The target is a DUF6388 family protein from Herbaspirillum.

Target sequence: MARFTQQQRNKARERFLAEHPEIKRHIDSITDEYAKNCNSSLEDCRSLETMLAIDDYAEKNGLDDHELFLHYIADSAEEFQRLLAEWRAMIADIDPLKFPAS

Starting minibinder sequence: MSVEELTLDRLEFLVDSYEAFVRKIVSDILQAIRELKEAARAGDARRAREAADRVSNMAGFLAESTRKFVRSAERILRYLE

This is the structural model for those sequences.
Amino acid sequence: MARFTQQQRNKARERFLAEHPEIKRHIDSITDEYAKNCNSSLEDCRSLETMLAIDDYAEKNGLDDHELFLHYIADSAEEFQRLLAEWRAMIADIDPLKFPAS
Amino acid sequence: MSVEELTLDRLEFLVDSYEAFVRKIVSDILQAIRELKEAARAGDARRAREAADRVSNMAGFLAESTRKFVRSAERILRYLE
């Protein structure tokens, strides 16, 4: 069963773009070029490319991609801290050498 | 919920998003190919050029999105082993 609804996932992507205007401009450019060539829904292209951009941003900045996603899925700082603590508690038992704290 | 369950949920979301994109862009590519064939049979160079450009551009989008998708999936799979 999916943990997060499609609506929550859509909000997270839009929050990410709102905080990263250079990335948003790039995504808008991609979707504009897509629209010139395709009759299909732009929403799927935008959703996919935005999700890929979040992962790329995490990699470039040395951030954990799942924790970055939790930051944007959360509706408040309190909810983010709860989700983050839950996630970190779950990964603590796996392999700390494979998933370092930083 | 476990790390495996959350990881598989994230992976399913990524894969579902990629599948939705691929289904639609492949459909559009195939339609542009049909238009290219029709234009070529009719000797209509302008229509043929326009269709070929659409095929080329959409194939490029698909190739680049696929490369990024594979990279993201590889990162997510780290949490499974």

All structures and binding effects described here are computed predictions, not measurements.

The first variant is S2M/R10H/K24Y. In the starting binder, Ser2 grazes the target's Met90, Arg10 forms salt bridges with its Asp55 and Asp65, and Lys24 pairs with its Asp44. The variant ranks worse, so the starting design remains the reference. His10 and Tyr24 still touch the target but form none of those salt bridges, suggesting that this acidic surface prefers positive charges.

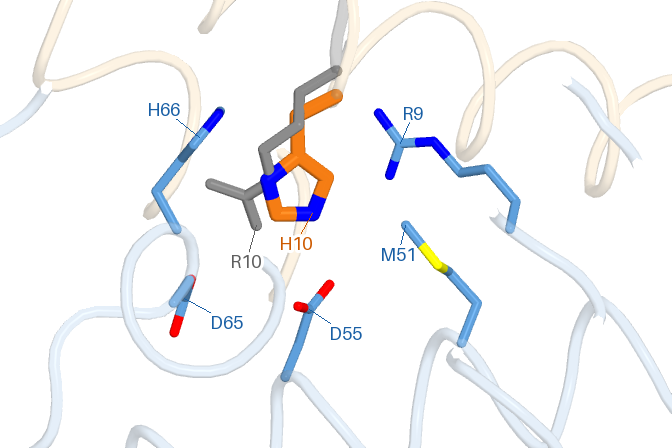
R10H near target Asp55, Asp65 and His66, with the old side chain gray, the new one orange and target residues blue. Dashes in these pictures mark polar contacts in a single prediction; the description keeps to bonds found in a majority of the models.

In L14M/D28R/Y79N, the binder's Leu14 originally rests on target Met51, Asp28 hydrogen-bonds to the target's Asn39–Ser40 loop, and Tyr79 bonds to its Asp64 while lying against Trp87 and Phe99. This combination ranks far lower. No reliable complex is predicted, so the cause is unresolved, although losing the Tyr79 ring is a plausible contributor.

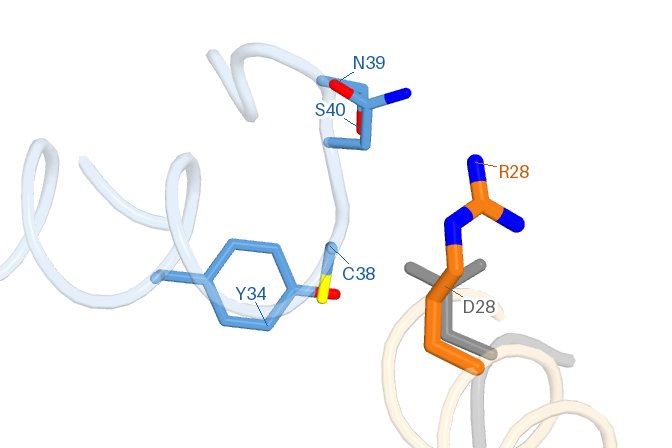
D28R beside target Cys38, Asn39 and Ser40.

D28E alone lengthens the binder's acidic side chain at that same target loop. The ranking is essentially unchanged, and the reference stays. Glu28 keeps contact with target Cys38 but loses the hydrogen bonds, which suggests they are not essential.

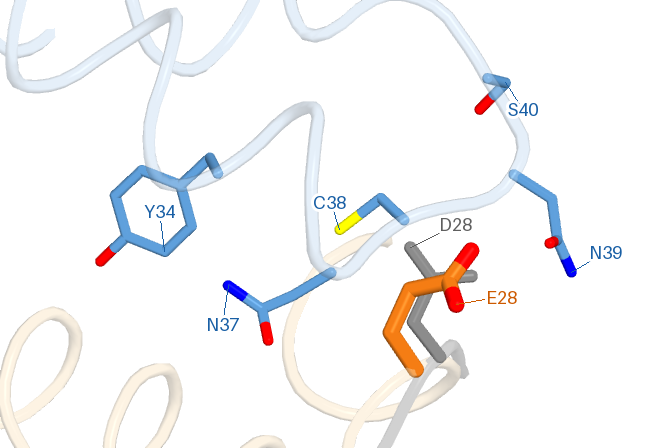
D28E with target Cys38, Asn39 and Ser40.

M1F replaces the binder's N-terminal methionine, which only brushes target Arg3 and Met90. The change is predicted to strengthen binding and becomes the reference. Phe1 settles against target Arg3, probably because a flat ring offers the arginine a better surface than a flexible chain does.

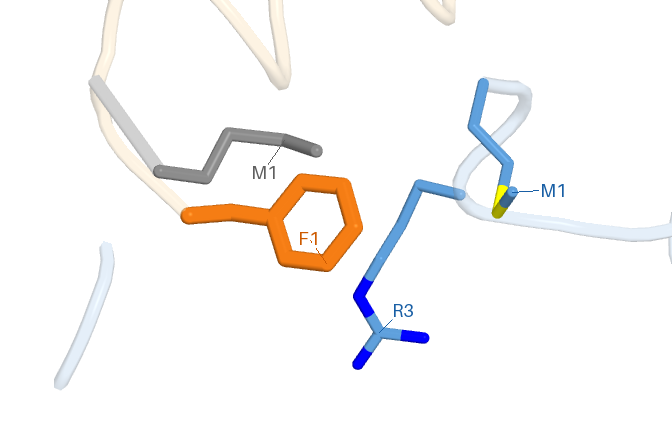
M1F next to target Met1 and Arg3.

F1G/K68M removes that ring and replaces binder Lys68, which pairs with target Glu49 and lies against Leu52. It ranks worse. Gly1 makes no lasting contact, while Met68 touches target Leu52 and Asp56 but cannot form a salt bridge. Either loss could explain the result.

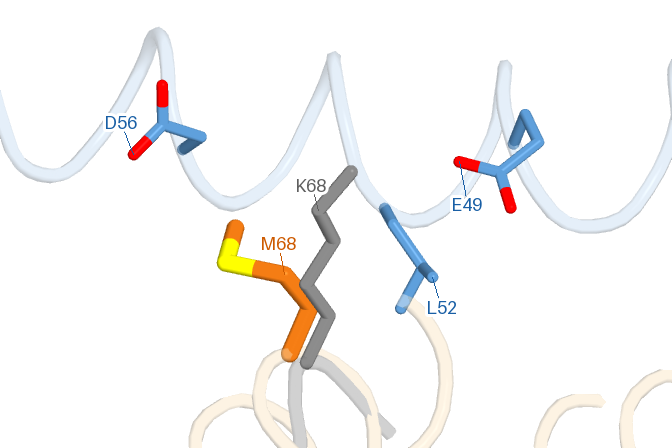
K68M among target Glu49, Leu52 and Asp56.

R10Y changes only the binder's Arg10, which bridges target Asp55 and Asp65 and contacts His66 and Phe69. Predicted binding weakens. Tyr10 lies against target Met51 and Phe69 and hydrogen-bonds to Asp55, but these neutral contacts apparently do not replace the charge pairing.

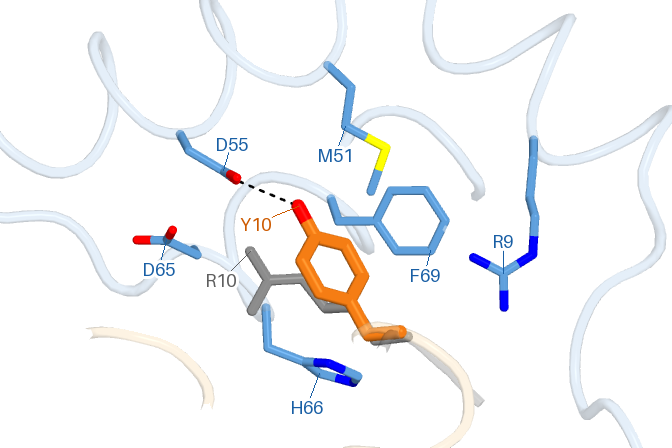
R10Y amid target Met51, Asp55, Asp65, His66 and Phe69.

L14Y/S72R/Y79L alters the binder's Leu14, on target Met51; Ser72, hydrogen-bonded to target Asp55; and Tyr79, by target Asp64, Trp87 and Phe99. The variant ranks much lower and yields no dependable binding geometry. Larger residues at 14 and 72 may crowd the interface, and leucine lacks tyrosine's ring and hydroxyl, but these effects cannot be separated.

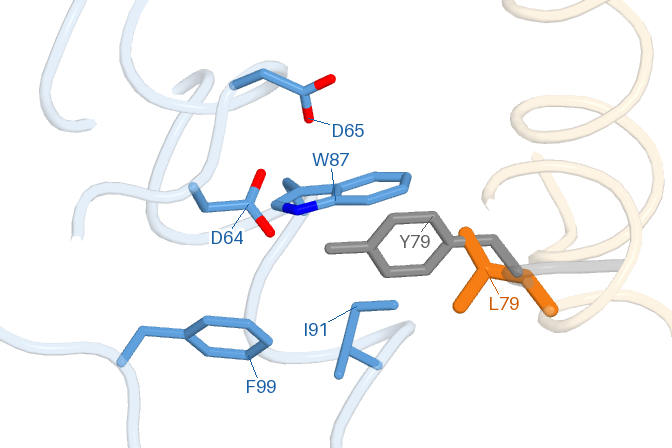
Y79L near target Asp64, Trp87 and Phe99.

In F13L/K68W/R78K, binder Phe13 initially contacts target Arg9, Arg13 and Met51, Lys68 pairs with target Glu49, and Arg78 leans on target Phe99. The result ranks far worse. Leu13 no longer reaches Arg13, Trp68 gives up the salt bridge, and Lys78 hardly meets Phe99. Binder Arg10 also loses its link to target Asp55, so the decline may reflect several accumulated losses.

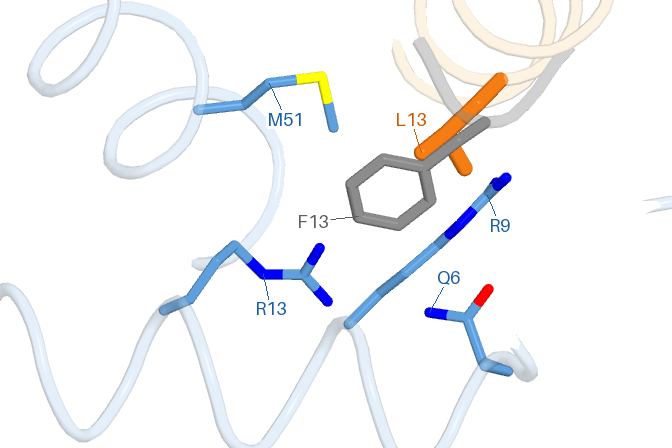
F13L with target Arg9, Arg13 and Met51.

D28E/S65R/E81Q changes binder Asp28 at the target's Ser40 loop, Ser65, which hydrogen-bonds to target Glu49, and Glu81, which pairs with target Lys98. It ranks higher, and all three changes are carried forward. Arg65 forms a salt bridge with target Glu49, hydrogen-bonds to Tyr34 and lies along Leu48. Glu28 bonds to the loop this time, while Gln81 gives up its salt bridge and binder Arg10 keeps target Asp65 but loses Asp55. Arg65, with its reach and charge, is the likeliest source of the gain, though it is not tested alone.

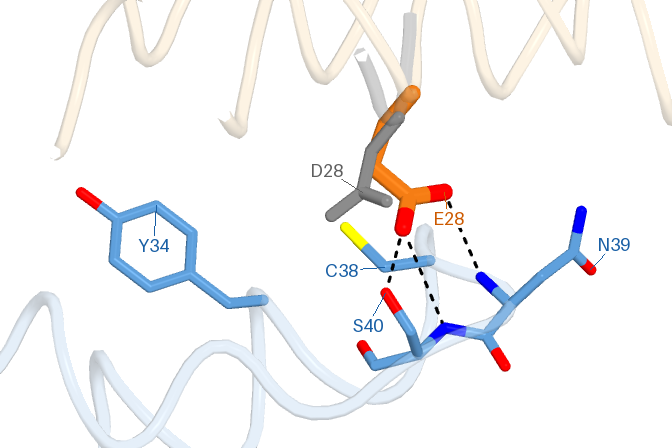
D28E alongside target Tyr34, Cys38, Asn39 and Ser40.

D9E/L14Y/K24H affects binder Asp9, paired with target Arg9; Leu14, on target Met51; and Lys24, now hydrogen-bonded to target Ser40 and the Ser41 backbone. The set is predicted to weaken binding. Glu9 loses the salt bridge, although binder Glu12 picks one up, and His24 is left with only glancing contacts. These losses seem to outweigh the new hydrogen bonds from Tyr14 to target Met51 and Asp55.

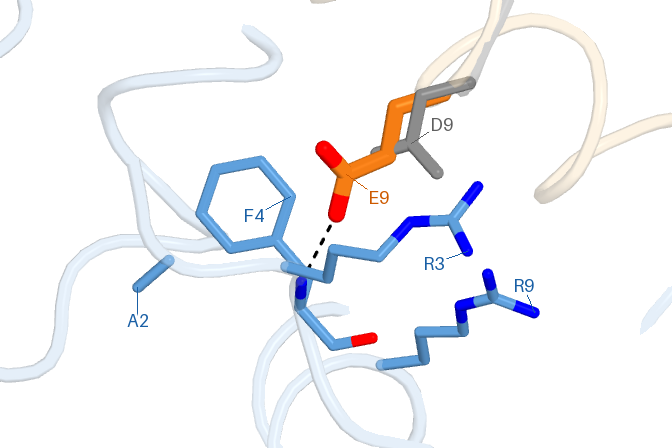
D9E beside target Ala2, Arg3, Phe4 and Arg9.

R10Y/E28F/E35P replaces the binder's Arg10, paired with target Asp65; Glu28, bonded to target Asn39 and Ser40; and Glu35, which skims Asn39. This variant ranks lower. Tyr10 and Phe28 trade polar bonds for nonpolar contact, and proline may distort the binder's first helix. The outcome agrees with that of R10Y alone.

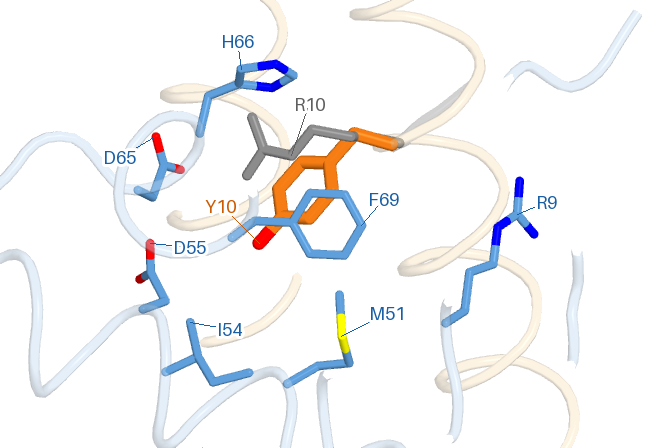
R10Y near target Met51, Asp65, His66 and Phe69.

Y18L/F21E/F69V removes three binder rings: Tyr18 rests on target Leu48, Phe21 on target Tyr34, Cys45 and Leu48, and Phe69 lightly meets target Leu52. The ranking is much worse, with no trustworthy placement on the target. A likely problem is that Glu21 puts a charge on a hydrophobic patch, though the smaller residues at 18 and 69 could also leave gaps.

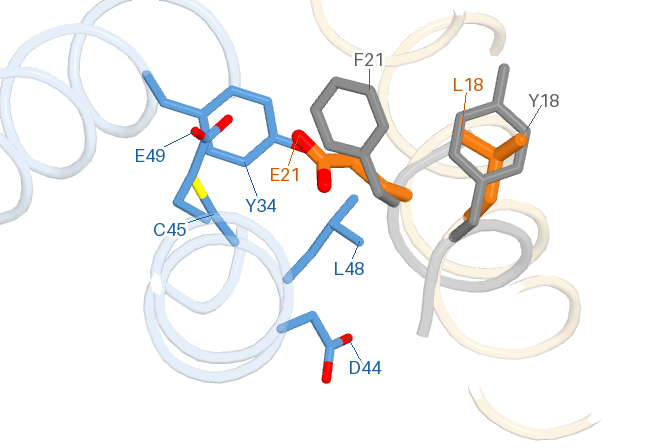
F21E and Y18L facing target Tyr34, Cys45 and Leu48.

In S17A/F61W, binder Ser17 starts against target Leu48 and Phe61 against target Glu33 and Tyr34. The pair ranks better and becomes the reference. Ala17 adds contact with target Met51, and Trp61 extends to Asn37. Alanine probably suits both the helix and its nonpolar neighbors, while tryptophan covers more surface; either or both may account for the gain.

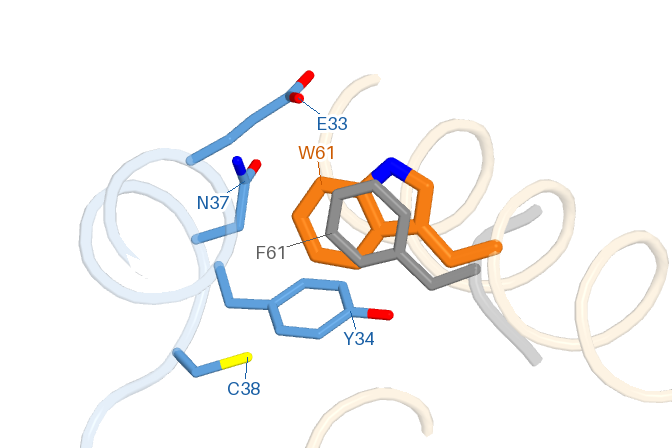
F61W against target Glu33, Tyr34 and Asn37.

M58L/K68R changes binder Met58, now only loosely touching target Asn37 and Cys38, and Lys68, which contacts target Leu52 but no longer has a salt bridge. Predicted binding strengthens, and both changes join the reference. Leu58 sits more firmly on Asn37 and Cys38, while Arg68 keeps Leu52 and pairs with target Asp56. A closer fit and an added charge pair are both plausible reasons.

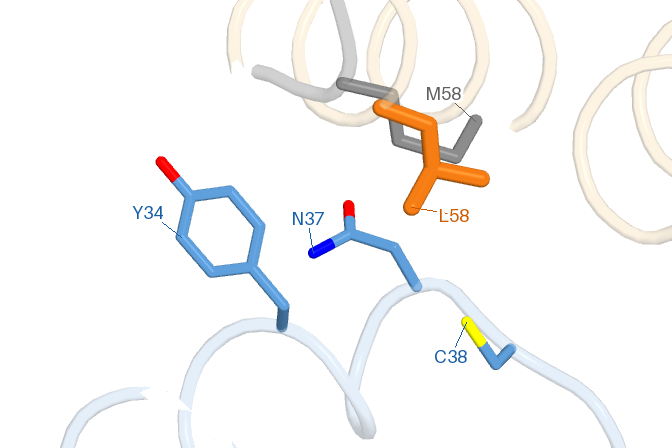
M58L beside target Tyr34, Asn37 and Cys38.

T7V/A17V replaces binder Thr7, at the fringe of target Trp87, and Ala17, against target Ser47 and Leu48. It ranks lower. Val17 adds contact with target Met51, but binder Glu12 and Asp16 lose their salt bridges to target Arg9. The branched side chain may shift the helix, although the local contacts show no clear penalty.

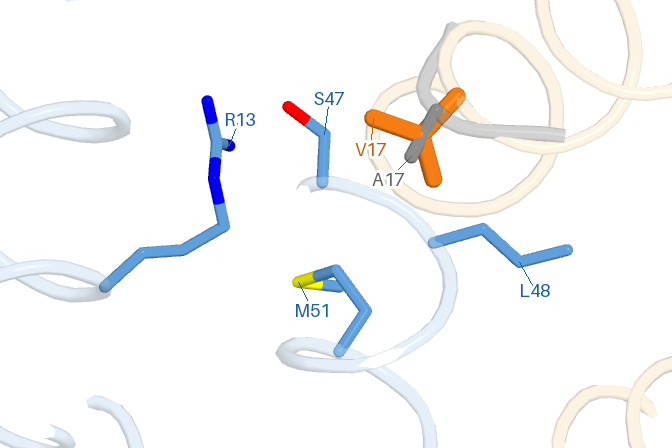
A17V with target Ser47, Leu48 and Met51.

In D9Y/E28A/F69L, binder Asp9 initially bonds to target Arg9 and the backbone of Arg3 and Phe4, Glu28 bonds to target Asn39 and Ser40, and Phe69 grazes target Leu52. The variant ranks far lower. Tyr9 loses the salt bridge and the Arg3 hydrogen bond, and Ala28 retains only contact with Cys38. Removing polar anchors at separate sites probably contributes, while Leu69 could affect the binder's own core.

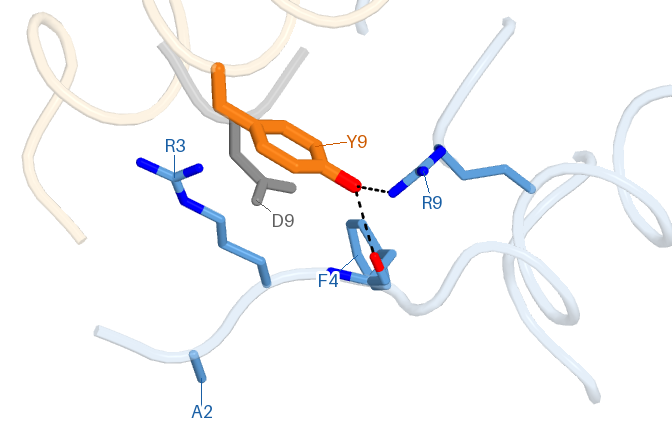
D9Y near target Arg3, Phe4 and Arg9.

K24R/N57H changes binder Lys24, which hydrogen-bonds to target Ser40 and Ser41, and Asn57, which hydrogen-bonds to target Asn37. It ranks worse. Arg24 keeps its bonds and adds a salt bridge to target Asp44, but His57 loses the hydrogen bond and binder Leu58 slips off Asn37. The cost may therefore lie at position 57.

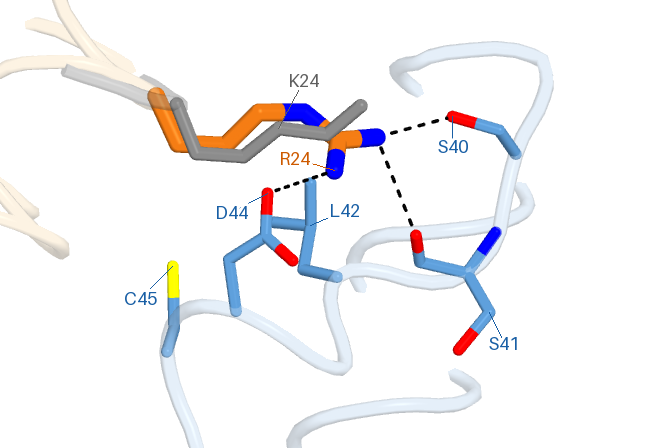
K24R among target Ser40, Ser41, Leu42, Asp44 and Cys45.

The best design carries M1F/S17A/D28E/M58L/F61W/S65R/K68R/E81Q. It ranks far better than the start, and its interface is predicted with confidence.

Final sequence: FSVEELTLDRLEFLVDAYEAFVRKIVSEILQAIRELKEAARAGDARRAREAADRVSNLAGWLAERTRRFVRSAERILRYLQ

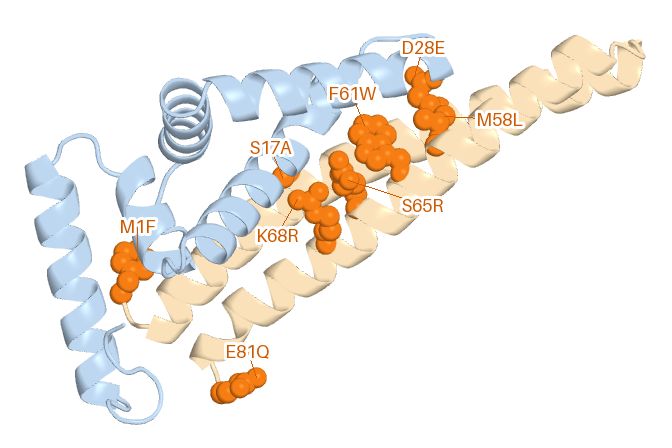
The final complex, with the target pale blue, the binder pale orange and side chains that differ from the start as orange spheres.

The predictions favor a binder that meets the target's acidic residues with positive charge. Binder Arg10 pairs with target Asp65, Arg65 with Glu49 and Arg68 with Asp56, while arginines 71, 75 and 78 engage target Asp55, Glu59, Asp64 and Asp65. Target Arg9 instead takes acidic partners at binder positions 9, 12 and 16.

The favored nonpolar contacts are aromatic rings at binder positions 1 (target Arg3), 13 (Arg13 and Met51), 18 and 21 (Leu48), 61 (Tyr34) and 79 (Trp87 and Phe99), supported by aliphatic residues at 3, 6, 14 and 58 and a small alanine at 17. Around target Asn37 to Ser41, the best design uses hydrogen-bonding side chains at binder positions 24, 28 and 57.

The predictions argue against neutral replacements at 10 and 68, removing the acid at 9, putting charge at 21 and losing the rings at 13 or 79. Only the preferences for Phe1 over methionine and Arg10 over tyrosine rest on single changes; the others are inferred from combined changes and modelled contacts.